The target is the UPF0122 protein KHW57_04415 from Clostridium sp., or possibly one domain of it: MEEFIYYNELYDIYKPLLTIKQQQYFEEYYYNNLSLSEISENYDISRNAISKQINVIRDKLKDYENKLNLHTKKEKIYKALESTSDHAVAEIIKNII

The starting binder is a 124-residue nanobody, numbered sequentially rather than by an antibody scheme: QVQLQESGGGLEQAGDSLRLSCAASGLSVKYYLMGWFRQAPGKEREFVAYISGGSGFTYYTNSVKGRFTISRDNAKNTVYLQMNSLKPEDTAVYYCARIAVLGVGGKLEAEYYWGQGTQVTVSS

Predicted complex (target, then binder):
């Protein structure tokens, strides 16, 4: 469960860096809860090819986060904003990042 | 400071429906991953459902998929769990949570902010 949450949160940030095909595979697996077999049937490719693509996507998401730290930075900023009394500015900042 | 307050629990019969609410303060539910967990007597707390921040994508444990629906109302800053077709095995204390998962040195570290819980009891 926690691994699913983590990759979904990375995907929300780094989705534009993935190809359209990679986005489709990720969303079928993580959003629509399809099995590798179901995705294989829907896209008419082997289960091994889907499994490899899911692994490639996960590796890319981890690499982006290792280099850019946008998920980690966002969490730290959101936590810091919990202590401010200026809720209007906090909302603006949360919507930007 | 973050506070999560669950409500709506009660005694139901099998097949009934019940809606739980989780009112949040100190955070805006639209930006955070929010979840429902449950704990039956003598068992560990288990995952039920979550809704992602931003896009509002939902995910369910297999035993509740098709019966339970997680949702949120950003204007009321509240997360809901609609429980349909209740079964006796759904009997538990239900907890709302804010969930954060970070990658640290190749490991995942999870942080949870828990509510107080609300009792749901389903008789056969």
């Amino acid at each position: 469960m926690e691994e699913f949450i983590y990759y979904n949160e990375l995907y929300d940030i780094y989705k534009p860096l993935l190809t359209i095909k990679q986005q489709q595979y990720f969303e079928e697996y993580y959003y629509n809860n399809l099995s590798l077999s179901e995705i294989s049937e829907n896209y008419d490719i082997s289960r091994n090819a889907i499994s490899k693509q899911i692994n490639v996507i996960r590796d890319k998401l981890k690499d982006y986060e290792n280099k850019l730290n946008l998920h980690t930075k966002k969490e730290k900023i959101y936590k810091a904003l919990e202590s401010t009394s200026d809720h209007a500015v906090a909302e603006i900042i949360k919507n930007i990042i | 400071q973050v506070q999560l307050q669950e409500s709506g629990g009660g005694l139901e019969q099998a097949g009934d429906s019940l809606r739980l609410s989780c009112a949040a303060s100190g955070l805006s539910v639209k930006y955070y991953l929010m979840g429902w967990f449950r704990q039956a007597p003598g068992k560990e707390r288990e995952f039920v459902a979550y809704i992602s921040g931003g896009s509002g994508f939902t995910y369910y444990t297999n035993s509740v998929k098709g019966r339970f629906t997680i949702s949120r109302d950003n204007a009321k800053n509240t997360v809901y769990l609609q429980m349909n077709s209740l079964k006796p095995e759904d009997t538990a204390v239900y907890y709302c949570a804010r969930i954060a998962v970070l990658g640290v040195g190749g490991k995942l570290e999870a942080e949870y902010y828990w509510g107080q819980g609300t009792q749901v009891t389903v008789s056969s």

The site is mostly helical. The target's N-terminal stretch mixes hydrophobic M1, F4, I5 and Y6 with acidic E2, E3, E9 and D12, and faces the binder's CDR2, much of CDR3 and some framework. Target Y31 and N33 also meet CDR2, while a charged surface running from target E75 to N95 meets CDR1 and part of CDR3. All structures and outcomes here are model predictions, not experimental measurements.

## Trial 1: F57W and Y59H

In the binder's CDR2, F57 rests on target Y31, and Y59 on target F4 and N33. Changing both is predicted to strengthen binding, and the pair becomes the running best. W57 keeps the contact with Y31, H59 only grazes its partners, and binder S55 gains a hydrogen bond to target D12. That bond may help, but neither change can take the credit alone.

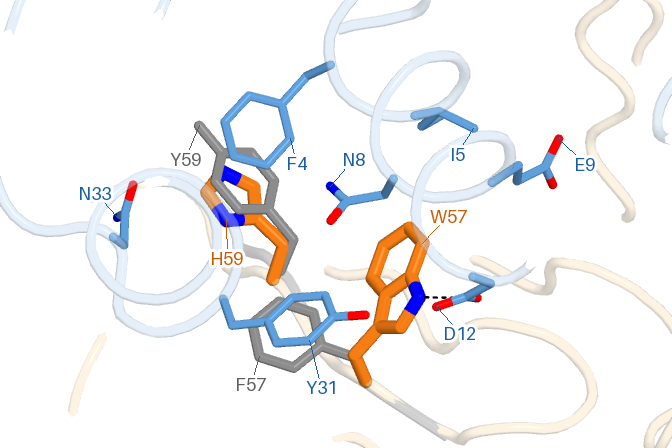
F57W and Y59H near target F4, Y31 and N33, with old side chains gray, new ones orange and target residues blue. The close-ups each come from a single predicted structure, whose polar contacts are dashed; the description keeps to bonds found in a majority of the models.

## Trial 2: G103K and Y112Q

Both changes are in CDR3, where G103 brushes target Y6 and Y112 hydrogen-bonds to target E2. The predicted effect is negative, so both are dropped. K103 finds little to hold, and Q112 gives up E2 for a glancing contact with target M1. The lost hydrogen bond is a plausible cause.

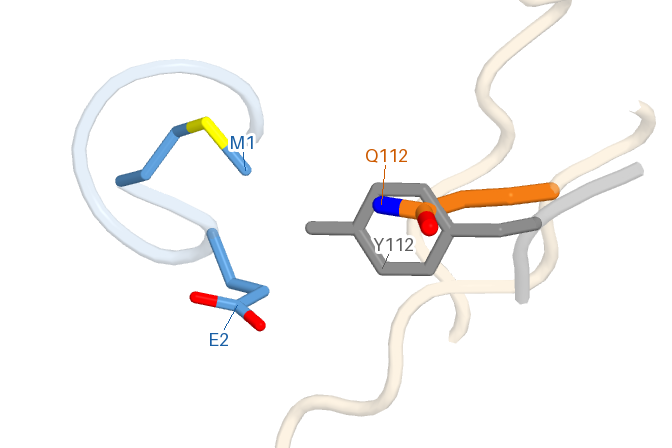
Y112Q beside target M1 and E2.

## Trial 3: Y31W and Y32H

In CDR1, binder Y31 lies against target Y78, E91, K94 and N95, hydrogen-bonding to E91 and N95. Binder Y32 touches target Y78 and bonds to E82. The double change is computed to be neutral and is not kept. Both new rings still meet Y78, while the bonds to N95 and E82 disappear, suggesting that these are dispensable.

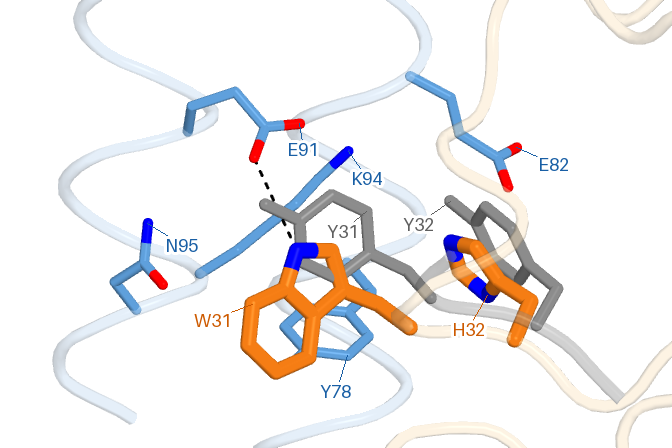
Y31W and Y32H with target Y78, E82, E91, K94 and N95.

## Trial 4: W57H and A100I

Binder W57 sits on target Y31, while A100 in CDR3 has no steady partner. This pair is computed to be favorable and joins the running best. H57 retains its contact, and I100 reaches target E75. Next door, the backbone of binder V101 now hydrogen-bonds to target H71, which binder L102 also touches. Isoleucine may seat the loop better, though the histidine could contribute too.

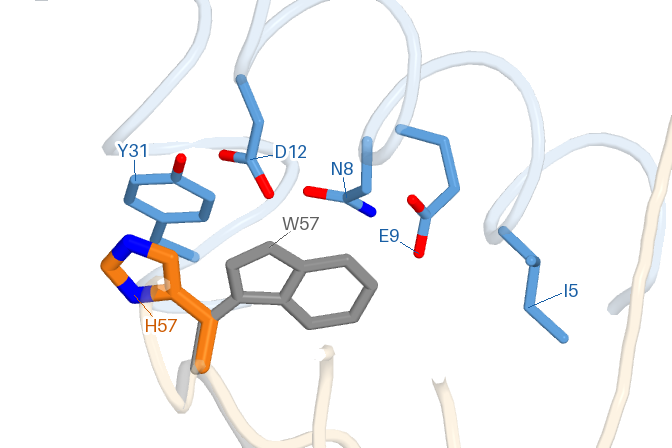
W57H with target I5, N8, E9, D12 and Y31.

## Trial 5: L108A

The CDR3 leucine packs against target E3 and Y6. Trimming it leaves predicted binding about the same, and leucine stays. A108 still touches both, adds target E2 and bonds to E3 through its backbone, while binder I100 and L102 lose contacts. The loop seems able to adjust to a smaller side chain.

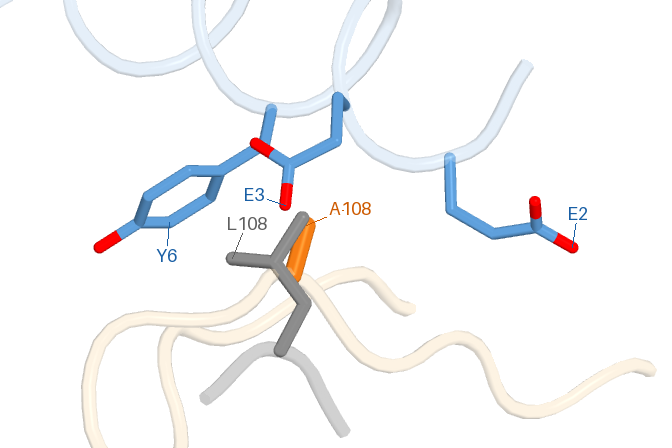
L108A beside target E2, E3 and Y6.

## Trial 6: L33P and G103S

Binder L33, in CDR1, contacts target I5 and E9, and G103 skims target Y6. The predicted effect is negligible, and neither change is adopted. Proline covers the same partners and serine settles against Y6, but binder Y50 loses its hydrogen bond to target N8. Small gains and losses may cancel.

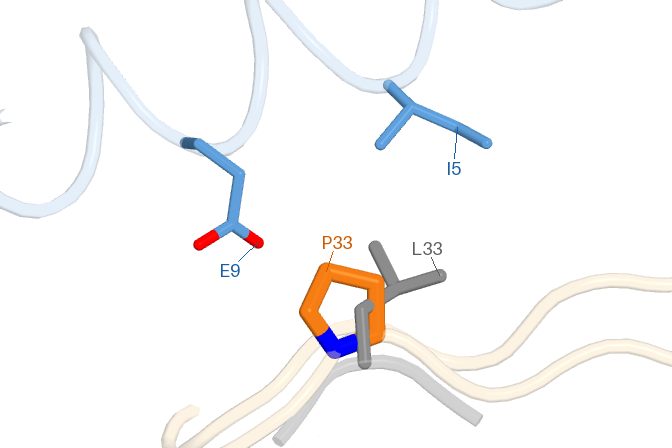
L33P against target I5 and E9.

## Trial 7: H59G and L108I

In the running best, H59 packs on target F4 and hydrogen-bonds to N33, while L108 lies on target E3 and Y6. The changes are computed to be strongly unfavorable and are discarded. The variant has no reliable bound position, so its contacts cannot be read. Since position 108 tolerates alanine, removing the ring at 59 is the likelier cause, although isoleucine's branching could also matter.

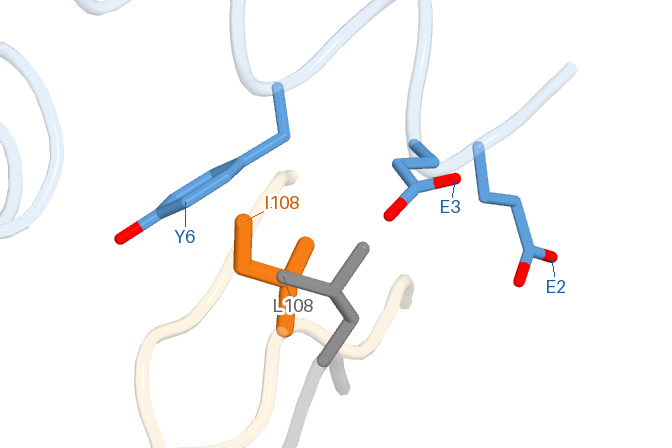
L108I, laid onto the earlier design's pose, with target E2, E3 and Y6.

## Trial 8: H59Y

This change restores the starting tyrosine where histidine meets target F4 and N33. Predicted binding hardly moves, so H59 remains. Tyrosine packs on both partners without the hydrogen bond, and binder S55 loses its bond to target D12. Either ring appears to serve, which hints that the first trial's gain owed more to position 57.

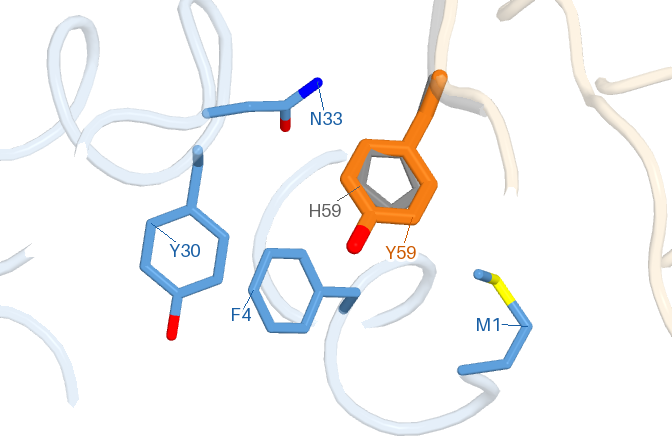
H59Y with target M1, F4, Y30 and N33.

## Trial 9: L33S and L108Y

These changes replace the binder leucines touching target I5 and E9 (L33) and target E3 and Y6 (L108). They are computed to be neutral together and are not carried forward. S33 trades packing for a hydrogen bond to E9, and Y108 extends to bond with target Y7. CDR3 meanwhile gains a salt bridge to target K79 but lets go of H71, perhaps an even exchange.

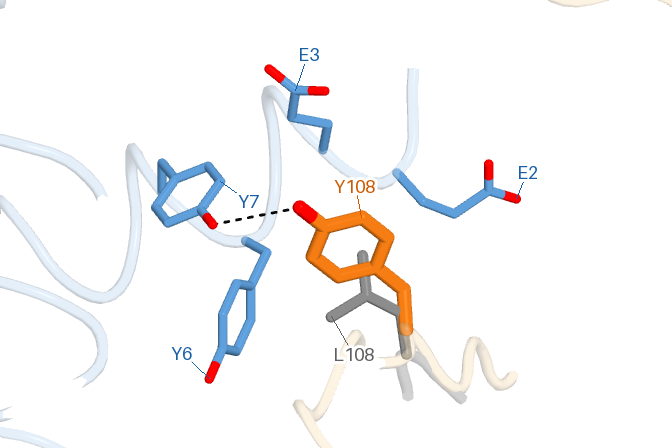
L108Y with target E2, E3, Y6 and Y7.

## Trial 10: I100H

Binder I100 leans on target E75. Histidine here is predicted to weaken binding, so isoleucine is retained. H100 adds a hydrogen bond to E75, yet binder V101 and L102 both lose target H71. An exposed polar bond competes with water and may be worth less than the loop placement that isoleucine supports.

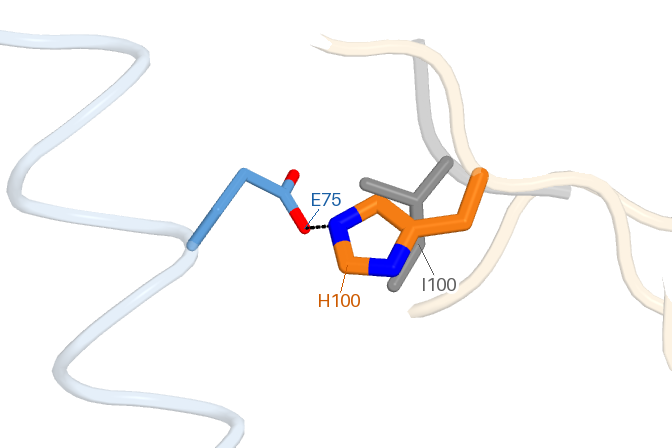
I100H beside target E75.

## Trial 11: Y31D

The binder's Y31 spans target Y78, E91, K94 and N95. With aspartate, the predicted effect is positive, and this becomes the running best. D31 forms a salt bridge with K94, while binder K30 pairs with target E91 and binder E111 with target K79. Matching charges probably outweigh both the lost ring and the closeness of D31 to the acidic E91.

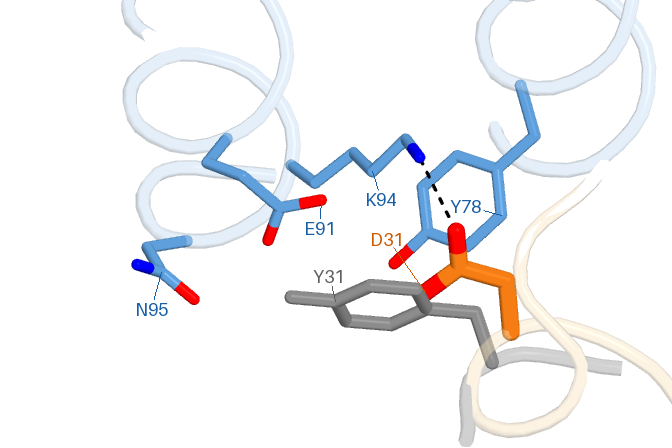
Y31D among target Y78, E91, K94 and N95.

## Trial 12: V101M

In CDR3, V101 packs on target I5 and Y6, with its backbone bonded to target H71. Methionine is predicted to weaken binding sharply and is rejected. It keeps Y6 and H71 but reaches target E2 instead of I5. Binder I99 also loses I5, and I100 loses target E75. The longer chain seems to disrupt a snug fit that compact valine allows.

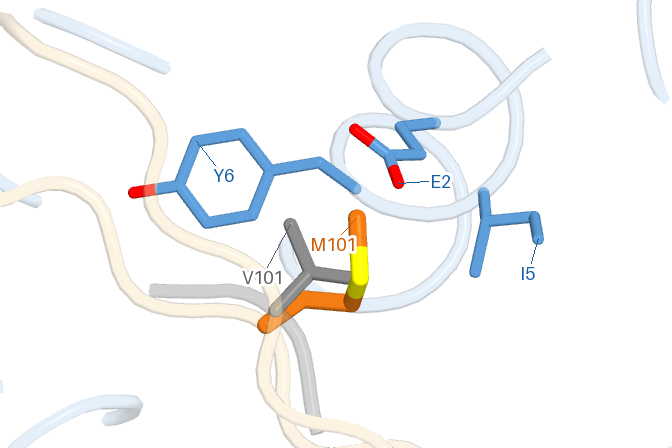
V101M with target E2, I5 and Y6.

## Trial 13: L102N and Y112H

Binder L102 rests on target T72 and E75, and Y112 both packs against and hydrogen-bonds to target E2. The predicted effect is strongly negative, leaving the running best as it was. No dependable pose emerges. Asparagine removes nonpolar surface and histidine lacks tyrosine's reach, so either could be responsible.

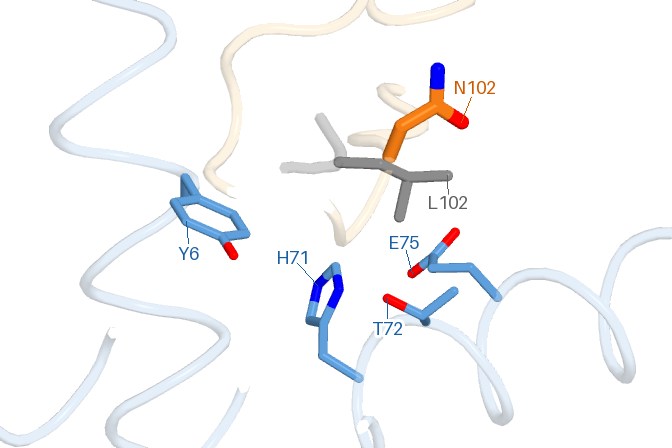
L102N with target Y6, H71, T72 and E75.

## Trial 14: I99V and Y112N

Both changes shorten CDR3 side chains: I99 touches target I5, and Y112 holds target E2. The pair is computed to be very unfavorable and is set aside. The model cannot place this variant with confidence. Losing Y112 is a recurring suspect, but even a missing methyl group against I5 could count.

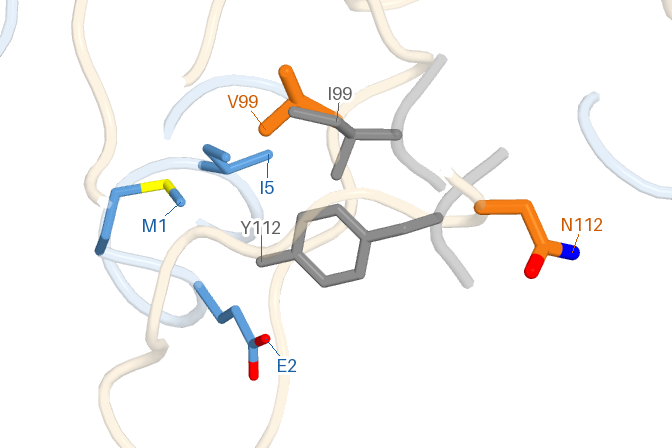
Y112N and I99V, laid onto the earlier design's pose, with target M1, E2 and I5.

## Trial 15: S52R and I99Q

S52 in CDR2 only just reaches target E9 and D12, while binder I99 packs on target I5. These changes are predicted to weaken binding greatly, and neither is kept. R52 makes a salt bridge with D12 and bonds to the backbone of target N8, though binder Y50 loses its own bond to N8. Q99 scarcely meets I5. Putting a polar amide against that hydrophobic spot probably costs more than arginine offers.

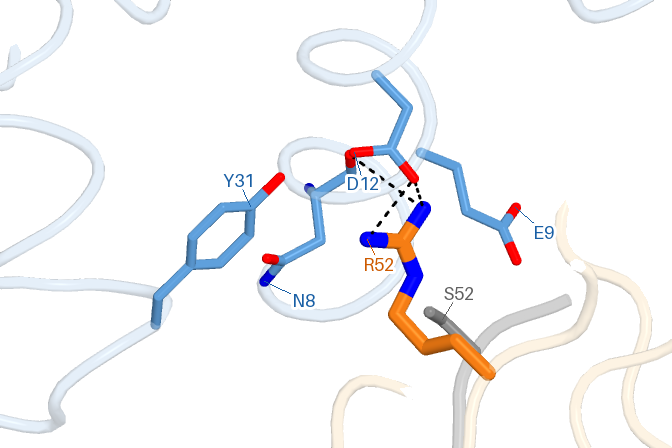
S52R with target N8, E9, D12 and Y31.

## Trial 16: Y32R and A110T

Binder Y32 packs on target Y78 and hydrogen-bonds to E82 and the backbone of Y78 and K79. A110 in CDR3 touches target E2. The computed effect is neutral, so the running best stands. R32 keeps Y78 and forms a salt bridge with E82, and T110 stays on E2. The bridge from binder K30 to target E91 is lost, which may offset the new one.

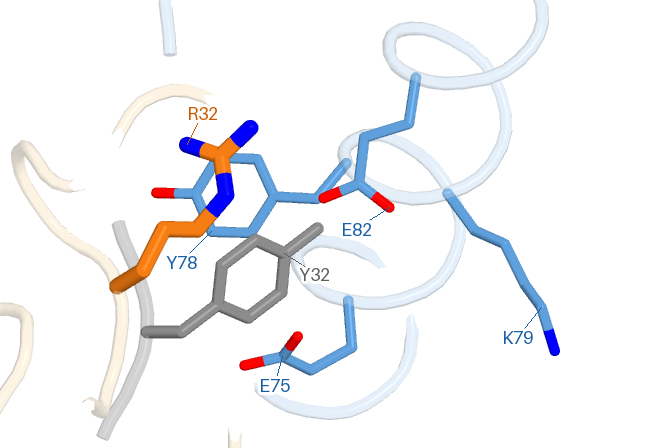
Y32R with target E75, Y78, K79 and E82.

## Trial 17: S55L and Y112A

Each of these binder residues hydrogen-bonds to a target acid, S55 to D12 and Y112 to E2. Replacing them is computed to be heavily unfavorable, and the variant is dropped. It yields no trustworthy pose. Neither new side chain can hydrogen-bond, and since the S55 bond was lost harmlessly in trial 8, Y112 or leucine's bulk is the more likely explanation.

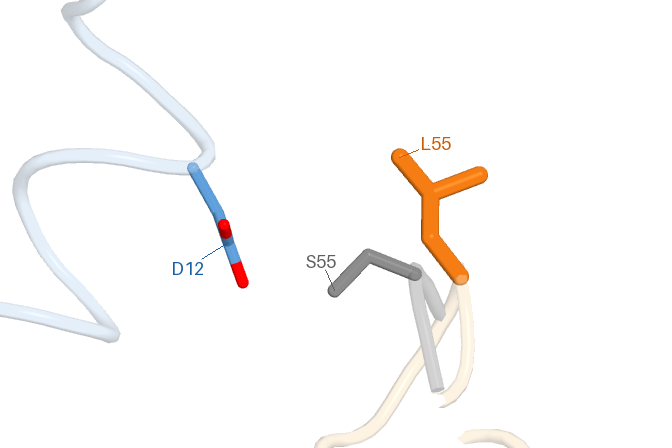
S55L, laid onto the earlier design's pose, beside target D12.

## Trial 18: L33V and S52K

Binder L33 now touches only target I5, and S52 lies at the fringe of target E9 and D12. The pair is predicted to strengthen binding and becomes the running best. V33 contacts both I5 and E9. K52 forms a salt bridge with D12 and hydrogen-bonds to the side chain and backbone of target N8. Lysine plausibly suits this acidic patch, though its contribution is not separated from valine's. Its resemblance to R52 adds to the suspicion that I99Q caused the drop in trial 15.

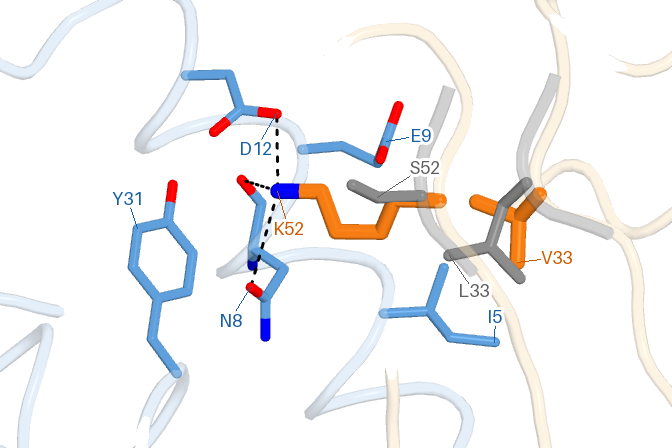
S52K and L33V with target I5, N8, E9, D12 and Y31.

## What this target wants

The best design overall carries Y31D, L33V, S52K, F57H, Y59H and A100I. It is predicted to bind far better than the start, with a confidently modelled interface: QVQLQESGGGLEQAGDSLRLSCAASGLSVKDYVMGWFRQAPGKEREFVAYIKGGSGHTHYTNSVKGRFTISRDNAKNTVYLQMNSLKPEDTAVYYCARIIVLGVGGKLEAEYYWGQGTQVTVSS

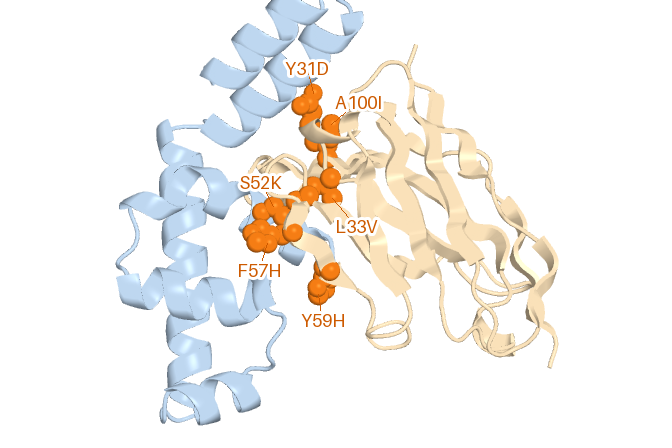
The final complex, with the target pale blue, the binder pale orange and side chains that differ from the start as orange spheres.

The predictions favor close hydrophobic packing around target I5 and Y6, supplied by binder I99 and a compact V101, with V33 alongside and framework F37 and F47 on target M1. They also favor nonpolar I100 and L102 against target E75, and rings at binder 57 and 59 facing target Y31 and F4. Around this core, they favor complementary charges: binder D31 for target K94, K30 for target E91 and K52 for target D12.

Binder Y112 looks worth keeping on target E2, since every variant replacing it is computed to be unfavorable, although each carries a second change. The predictions also argue against methionine at binder 101 and histidine at 100 and, less directly, against shortening 99, making 99 or 102 polar, or removing the ring at 59. Binder positions 32, 33 and 108 appear more forgiving, and an added hydrogen bond brings no reliable predicted gain when neighboring contacts are lost.